How can an antibody grip a surface that mixes oily side chains with charges of both signs? This site on a bacterial WYL domain-containing protein sets tryptophan, phenylalanine and leucine beside arginine, aspartate and glutamate, so a binder must cover nonpolar surface without stranding polar groups. All outcomes below are predictions drawn from computer models of the two proteins in complex, and neither structures nor binding are measured.

Target: MAVNVQMLVTDQLDLGQIRAAIRNRVKLRLVYSDQAGEASERIIWPIGVVYFEAVRLVVGWCELRQDFRHFRTDRIQQVTFLSEVYAAQTCDLLRAWREAEARKNACQVIRSVALEQEVLL

Starting antibody Fv: VH: QVQLVESGGGVVKPGGSLRVSCVVSGFTPLLYSDHWVRQAPGKGLEWVSSILFDGSIINYAESVKGRFTISRDNAKNSLYLQMNSLRAEDTAVYYCARSIPAIGSGIFLDPWGQGTLVTVSS VL: QAVVTQPPSVSGAPGQRVIISCTGSGSNIGDDDGVHWYQQLPGTAPKLLIYGNNERPSGVPDRFSGSKSGTSASLAITGLQAEDEADYYCQSSDSRGNLVFGGGTKLTVL

Computed backbone of the complex, before any changes:
């Protein structure tokens, strides 16, 4: 793990590298602070970068939670670009993301953001 | 409309082995995980093991690590639990269940199979 | 060995409201994972009742509701009916992604 590289990315997260990871289906390891400030490590399959109000989000399949999660870029303490790739194709994962959103009754903001991402494809 | 049916339960002596199976029918989503959950007679639910749809992530409860092996044959739509070195405390109904993502919810199990009884008895 | 605690039993008369609690720690209930609830009628497999703290799957009546606060979660059942007599389990995941069930609560309808 390259801590110095991750700290640089955390301060000025390089969305270009994130977008390249999405294109190449590269897994990411994040050190992420939740709303309570508790840090945890997540391995994710990144599928998109979305903008919501003043916040940028990295959208990915989180291996720990076996769920799609939306990671605020200002709460990512470290990003490691892993050598591992995920097999599922981005278009299939985006479809699965929309299906998972439809199963959730209370997610109005996320549904809005997903529509914007769909248009950009 | 996904259905899960377990089989392979039976009576086995302590130290013995048994394999239970779960056949899945109906729609198969892209992302899911499959789970074994057991329930000893008159007791509560205990999670045993899980496997991601592509086999890349496997987890076990501490009580079964080293003795049980979960596996999946996607061509047969089948989930397996190989149980070795069985003990009396492994006596339970074994359920298979599936988790399909709903954003932000984490891992929840729906649907469940009907269960298959494993009895470990001398 | 994560422990999630539920009362062993609760009871109520028809039409009343009951609450079943589910208490754990910061590594299972108090983390960023959801809490889920299952109903198990006698002699049957468990059935999903609530997921993601407060969501109801299709077909579950709105008299079932869930909430989570801190290291505790609750299932509320209003308008209690005889067919609600069952065992109820909460479930979350721990910090390693292993599933953790509560010990179960037997609901008796008086």
């Amino acid at each position: 793990m390259a801590v110095n590289v991750q700290m640089l990315v955390t301060d000025q997260l390089d969305l270009g590298q994130i977008r390249a990871a999405i294109r190449n289906r590269v897994k990411l390891r994040l050190v992420y602070s939740d709303q309570a400030g508790e840090a945890s490590e997540r391995i994710i399959w990144p599928i998109g970068v979305v903008y919501f109000e003043a916040v940028r989000l990295v959208v990915g399949w989180c291996e720990l939670r076996q769920d799609f999660r939306h990671f605020r870029t200002d709460r990512i303490q470290q990003v490691t670009f892993l050598s591992e790739v995920y097999a599922a194709q981005t278009c299939d994962l985006l479809r699965a993301w929309r299906e998972a959103e439809a199963r959730k009754n209370a997610c109005q903001v996320i549904r809005s953001v997903a529509l914007e991402q769909e248009v950009l494809l | 409309q996904v259905q899960l049916v377990e089989s392979g339960g039976g009576v086995v002596k302590p130290g013995g082995s048994l394999r239970v199976s779960c056949v899945v029918s109906g729609f198969t989503p892209l992302l899911y995980s499959d789970h074994w959950v057991r329930q000893a007679p008159g007791k509560g639910l205990e999670w045993v093991s899980s496997i991601l749809f592509d086999g890349s992530i496997i987890n076990y409860a501490e009580s079964v690590k080293g003795r049980f092996t979960i596996s999946r044959d996607n061509a047969k739509n089948s989930l397996y639990l190989q149980m070795n070195s069985l003990r009396a405390e492994d006596t339970a109904v074994y359920y298979c269940a599936r988790s399909i993502p709903a954003i932000g919810s984490g891992i929840f199990l729906d649907p469940w199979g009907q269960g298959t009884l494993v009895t470990v008895s001398s | 060995q994560a422990v999630v605690t539920q009362p062993p039993s609760v009871s109520g008369a028809p039409g009343q409201r009951v609450i079943i609690s589910c208490t754990g720690s910061g590594s299972n209930i108090g983390d960023d994972d959801g809490v889920h609830w299952y109903q198990q009628l006698p002699g049957t497999a468990p059935k999903l009742l609530i997921y993601g703290n407060n969501e109801r799957p299709s077909g579950v009546p709105d008299r079932f509701s869930g909430s989570k606060s801190g290291t505790s979660a609750s299932l509320a059942i209003t308008g209690l009916q005889a067919e609600d007599e069952a065992d109820y389990y909460c479930q979350s995941s721990d910090s390693r992604g292993n599933l953790v069930f509560g010990g179960g609560t037997k609901l008796t309808v008086l």

Numbering runs sequentially along each chain. Binder residues are marked VH or VL, and unmarked residues belong to the target. Each mutant is made from the running best and compared with it.

VH Leu31Ile, in CDR-H1, is predicted to bind better than the starting design and becomes the running best. Both side chains lie against Trp61, Phe68, Leu93 and Ala96, while neighboring VH Leu30 shifts from Leu93 to Arg95. Isoleucine branches closer to the backbone and may fit this nonpolar patch more snugly, though the contacts alone do not explain the gain.

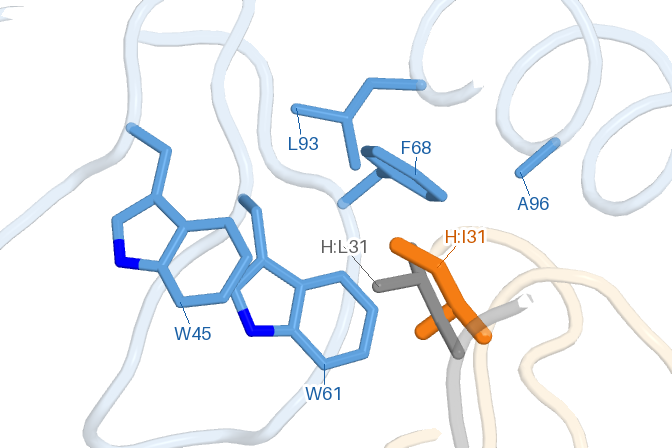
VH Leu31Ile near Trp61, Phe68, Leu93 and Ala96, with the old side chain gray, the new one orange and target residues blue. Throughout, dashed lines are the polar contacts of just the one model drawn; only those that persist from model to model count as bonds in the text.

The calculation strongly disfavors VH Pro101Leu, in CDR-H3. Proline rests on Trp61 and hydrogen-bonds through its backbone to Arg103. Leucine keeps Trp61 and reaches Gln66, but that bond disappears and CDR-H1 loses contact with Ala96. Proline's ring restricts the backbone, so the loop may depend on it for shape.

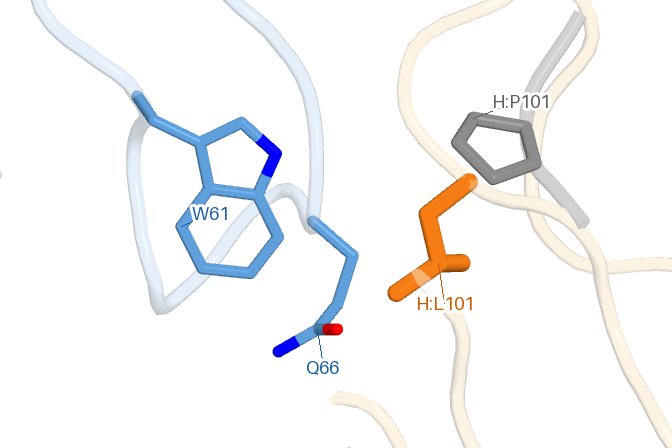
VH Pro101Leu with Trp61 and Gln66, the old binder overlaid on the new pose.

VL Asp32Asn, in CDR-L1, underperforms in silico. Aspartate forms salt bridges with Arg42, Arg65 and Arg69, plus a backbone hydrogen bond to Arg69. Asparagine, similar in size but neutral, loses them all and only grazes Asp34. The arginine cluster appears to need a negative partner here.

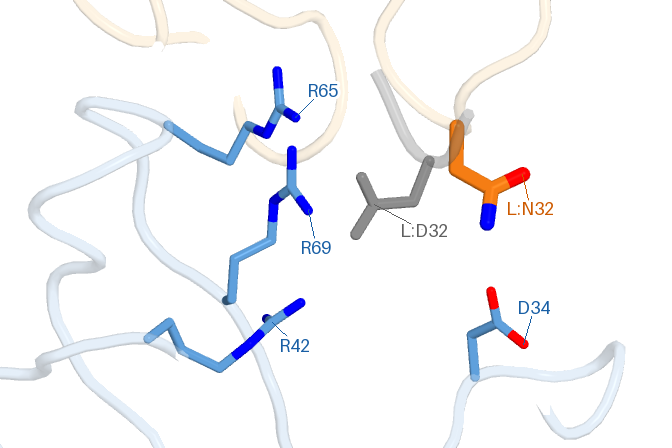
VL Asp32Asn with Asp34, Arg42, Arg65 and Arg69.

With VH Ser105Glu, in CDR-H3, predicted binding is about unchanged, and the running best stands. The backbone bond to Asp67 persists, and serine's hydrogen bond to Lys104 becomes a salt bridge. That ion pair may only repay the cost of stripping water from its charges.

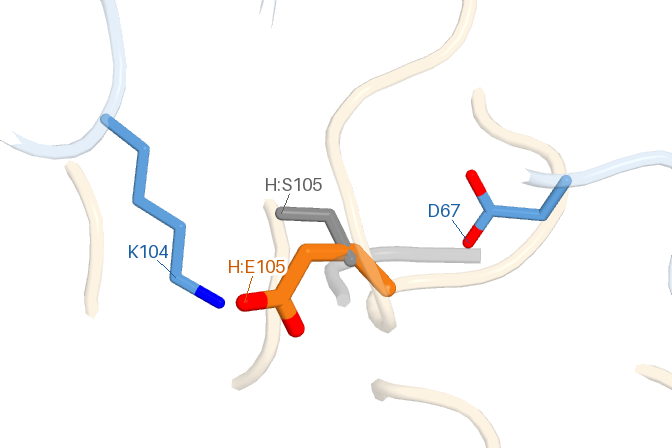
VH Ser105Glu with Asp67 and Lys104.

Next door, VH Gly104Asn is superior by the score and is carried forward. Glycine offers a backbone hydrogen bond to Asp67, whereas asparagine bonds to Arg69 and pairs backbone to backbone with Phe68. VH Ala102 also pairs with Phe68. The gain plausibly comes from fastening CDR-H3 along this target strand.

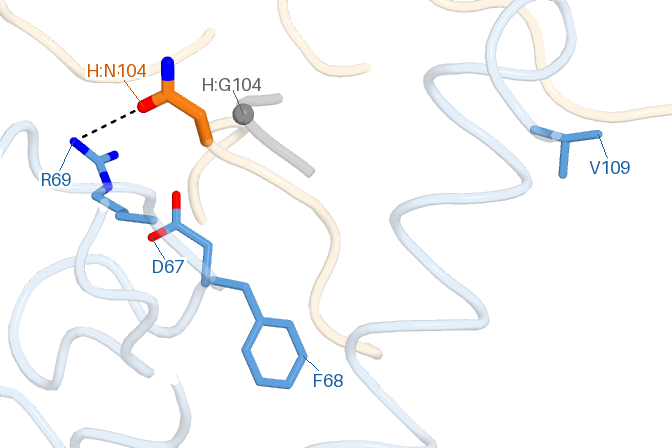
VH Gly104Asn with Asp67, Phe68 and Arg69.

A mutant combining VH Ile57Tyr, VH Ile103Trp and VL Asp33Trp is predicted to bind far worse. In CDR-H2, VH Tyr57 trades Trp61 and Glu63 for Gln66. VH Trp103 spreads over Phe68, Arg69 and His70 while keeping Glu101, and VL Trp33 lies on Leu64 and Arg65 without the former salt bridge. VH Ser33 also loses its hydrogen bond to Gln66. The large rings may crowd the interface, but no one replacement can be blamed.

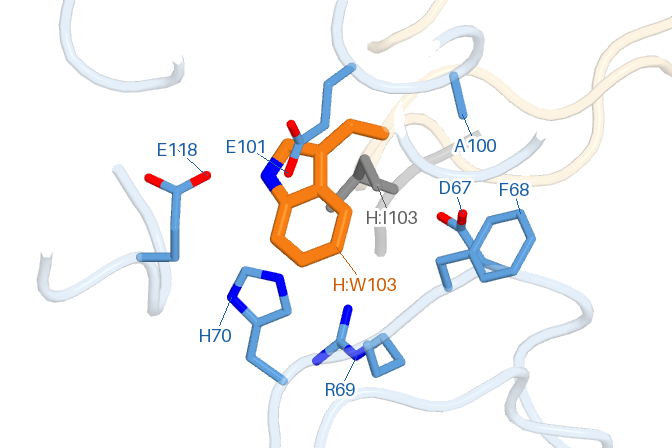
VH Ile103Trp with Phe68, Arg69, His70, Ala100 and Glu101.

Together, VH Pro101Leu, VH Ile103Asn and VH Ile107Leu are far inferior by the score. VH Leu101 exchanges Phe68 for Gln66, and VH Leu107 keeps Gln66 but leaves Arg65. VH Asn103 gives up packing against Ala100, Glu101 and Lys104 for backbone bonds to Asp67 and Lys104. Losing the proline was costly on its own earlier, so the other two replacements cannot be judged.

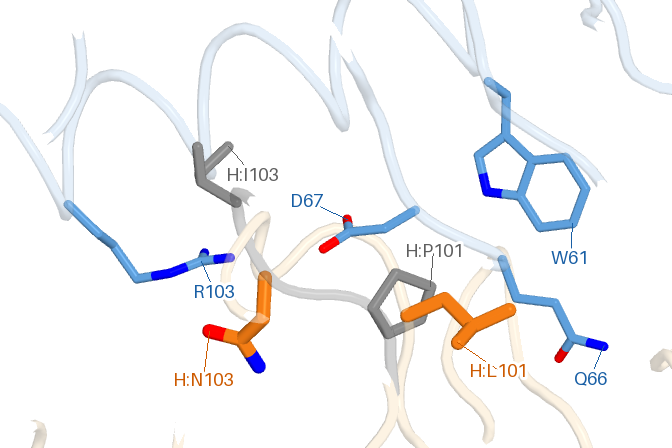
VH Ile103Asn and VH Pro101Leu with Trp61, Gln66, Asp67 and Arg103, the old binder overlaid on the new pose.

VH Ile31Lys underperforms in silico by a wide margin. Lysine still touches Trp61 and Leu93 but loses Ala96, while VH Leu52 and VH Ile57 both leave Trp61. A charged group is probably expensive to bury in a patch that accommodates leucine and isoleucine.

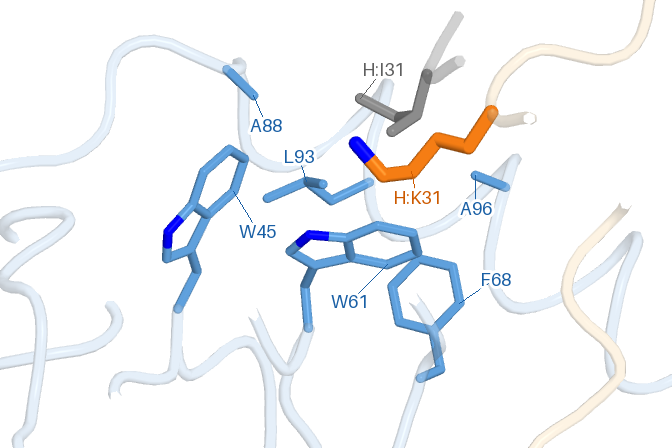
VH Ile31Lys with Trp61, Leu93 and Ala96.

For VH Pro101Glu, the prediction is much worse binding. Glutamate keeps Phe68, loses Trp61, reaches Ala96 and makes a backbone bond to Arg103. Since leucine without that bond and glutamate with it both fare poorly, proline's compact, rigid ring is the likelier requirement.

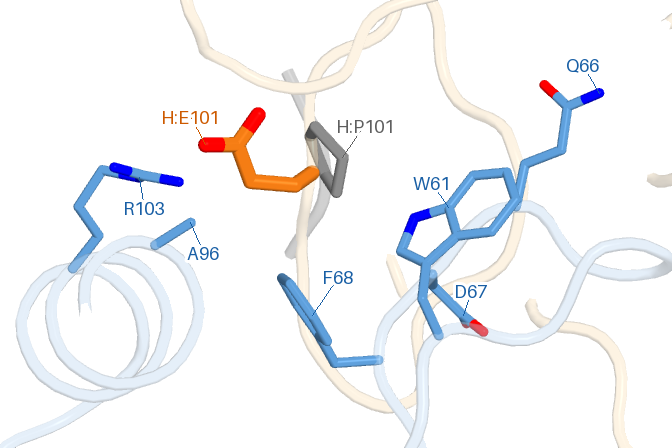
VH Pro101Glu with Trp61, Phe68, Ala96 and Arg103.

The calculation has no clear preference for or against VH Ser105Tyr, which is not retained. Tyrosine preserves the backbone bond to Asp67 and adds no steady contact of its own. With serine, glutamate and tyrosine all tolerated, this position seems to work mainly through its backbone.

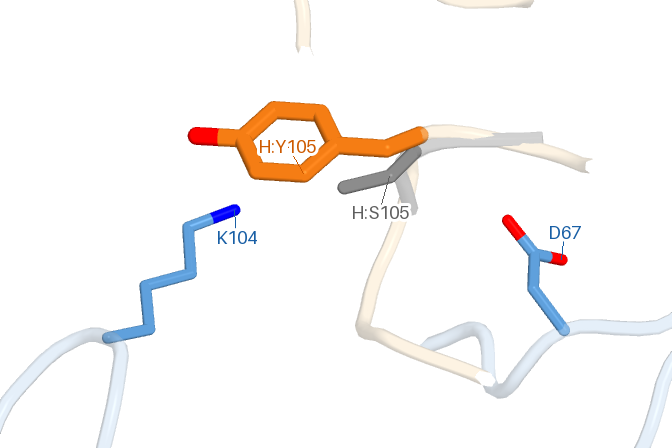
VH Ser105Tyr with Asp67 and Lys104.

VH Phe53Asp, in CDR-H2, is disfavored by the calculation. Phenylalanine only brushes Trp45 and Ala88, but aspartate makes no lasting contact at all. Elsewhere, VH Ile31 leaves Leu93 and VH Asn104 loses its bond to Arg69. Even light nonpolar cover near Trp45 may be useful.

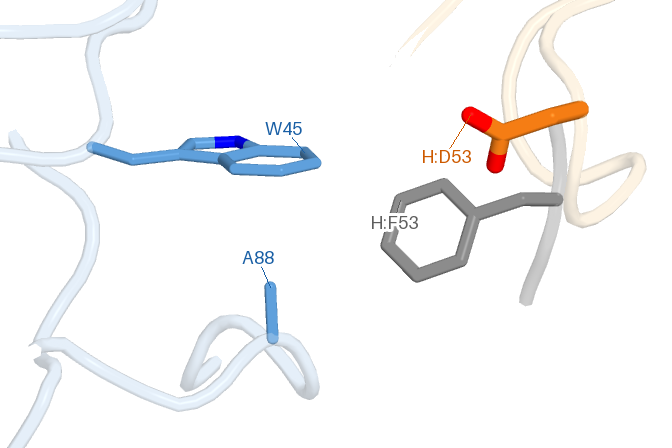
VH Phe53Asp with Trp45 and Ala88.

VH Asp54Tyr comes out about level by the score and is set aside. Aspartate sits at the fringe of Trp45 and Ala87, whereas tyrosine settles against Ala88. Meanwhile VH Leu52 loses Trp45 and Trp61, and VH Ser33 loses its bond to Gln66, which may cancel any benefit.

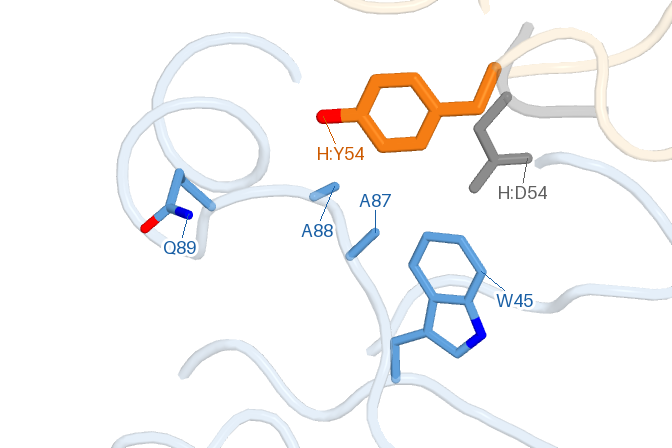
VH Asp54Tyr with Trp45, Ala87 and Ala88.

The combination of VH Phe27Leu, VH Pro29Ser and VL Asp33Thr outperforms the running best in silico and takes its place. In CDR-H1, neither residue at VH position 27 steadily touches the target, and VH Ser29 makes light new contact with Ala96 and Glu99. VH Ile31 gains Asp92 and leaves Trp61. VL Thr33 stays against Arg65 without a salt bridge, so that ion pair is dispensable in this setting. CDR-H1 may sit better on the target helix, but the credit cannot be divided among the replacements.

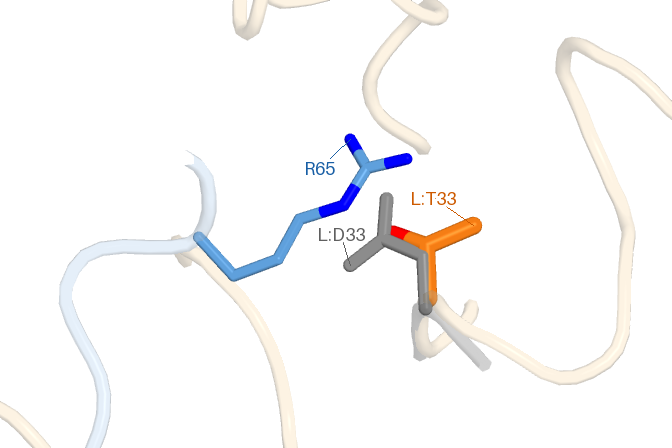
VL Asp33Thr with Arg65.

Combining VH Ile103Leu, VL Arg56Phe and VL Ser95Gln leaves predicted binding much the same, and none is kept. VH Leu103 holds His70 and Glu101 while exchanging Ala100 for Lys104. VL position 56 has no steady contact either way, and VL Gln95 skims Leu64 and Arg65 as serine does. VL Asp32 loses its salt bridge to Arg69, suggesting that the cluster can spare one pairing.

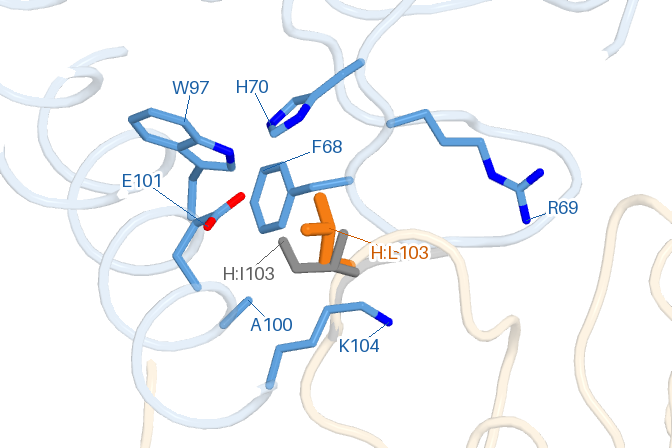
VH Ile103Leu with His70, Ala100, Glu101 and Lys104.

VH Ile57Leu performs about equally in silico, so isoleucine stays. Both isomers lie against Trp61 and Glu63. Unlike VH position 31, this one appears indifferent to where the side chain branches.

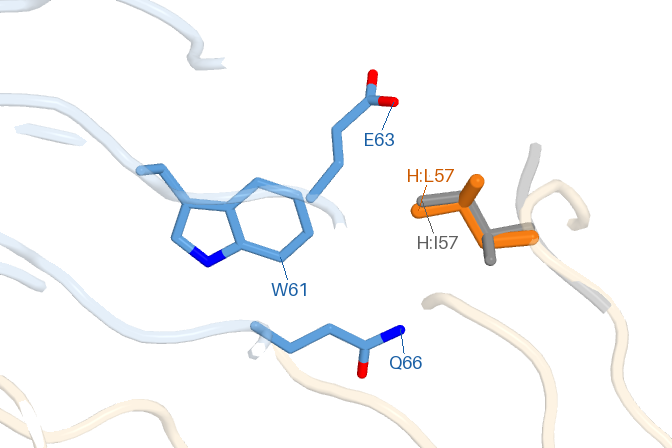
VH Ile57Leu with Trp61 and Glu63.

The best design overall carries VH Phe27Leu, VH Pro29Ser, VH Leu31Ile, VH Gly104Asn and VL Asp33Thr. It is predicted to bind far better than the starting design, and its modeled interface is a confident one.

Final design: VH: QVQLVESGGGVVKPGGSLRVSCVVSGLTSLIYSDHWVRQAPGKGLEWVSSILFDGSIINYAESVKGRFTISRDNAKNSLYLQMNSLRAEDTAVYYCARSIPAINSGIFLDPWGQGTLVTVSS VL: QAVVTQPPSVSGAPGQRVIISCTGSGSNIGDDTGVHWYQQLPGTAPKLLIYGNNERPSGVPDRFSGSKSGTSASLAITGLQAEDEADYYCQSSDSRGNLVFGGGTKLTVL

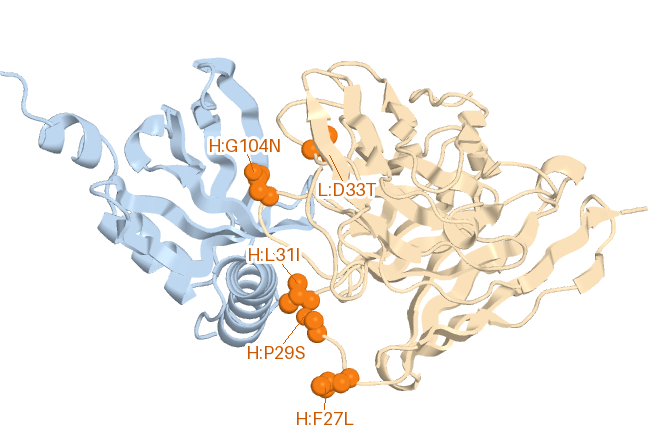
The whole final complex, with the target pale blue, the binder pale orange and side chains that differ from the start as orange spheres.

The predictions favor a binder that matches each part of this site separately. The nonpolar surface calls for isoleucine at VH 31 against Leu93 and Ala96, phenylalanine at VH 53 near Trp45, and isoleucine or leucine at VH 57 on Trp61. Along the strand from Asp67 to Arg69, they favor a CDR-H3 held by backbone hydrogen bonds, with proline at VH 101, asparagine at VH 104 and probably a branched aliphatic residue at VH 103. The cluster of Arg42, Arg65 and Arg69 wants a carboxylate at VL 32.

VH 54 and VH 105 tolerate the replacements tried, and VL 33 can be neutral. The changes to avoid, according to these models, are putting charge on the nonpolar surface, replacing the CDR-H3 proline, neutralizing VL Asp32 and introducing several bulky rings at once.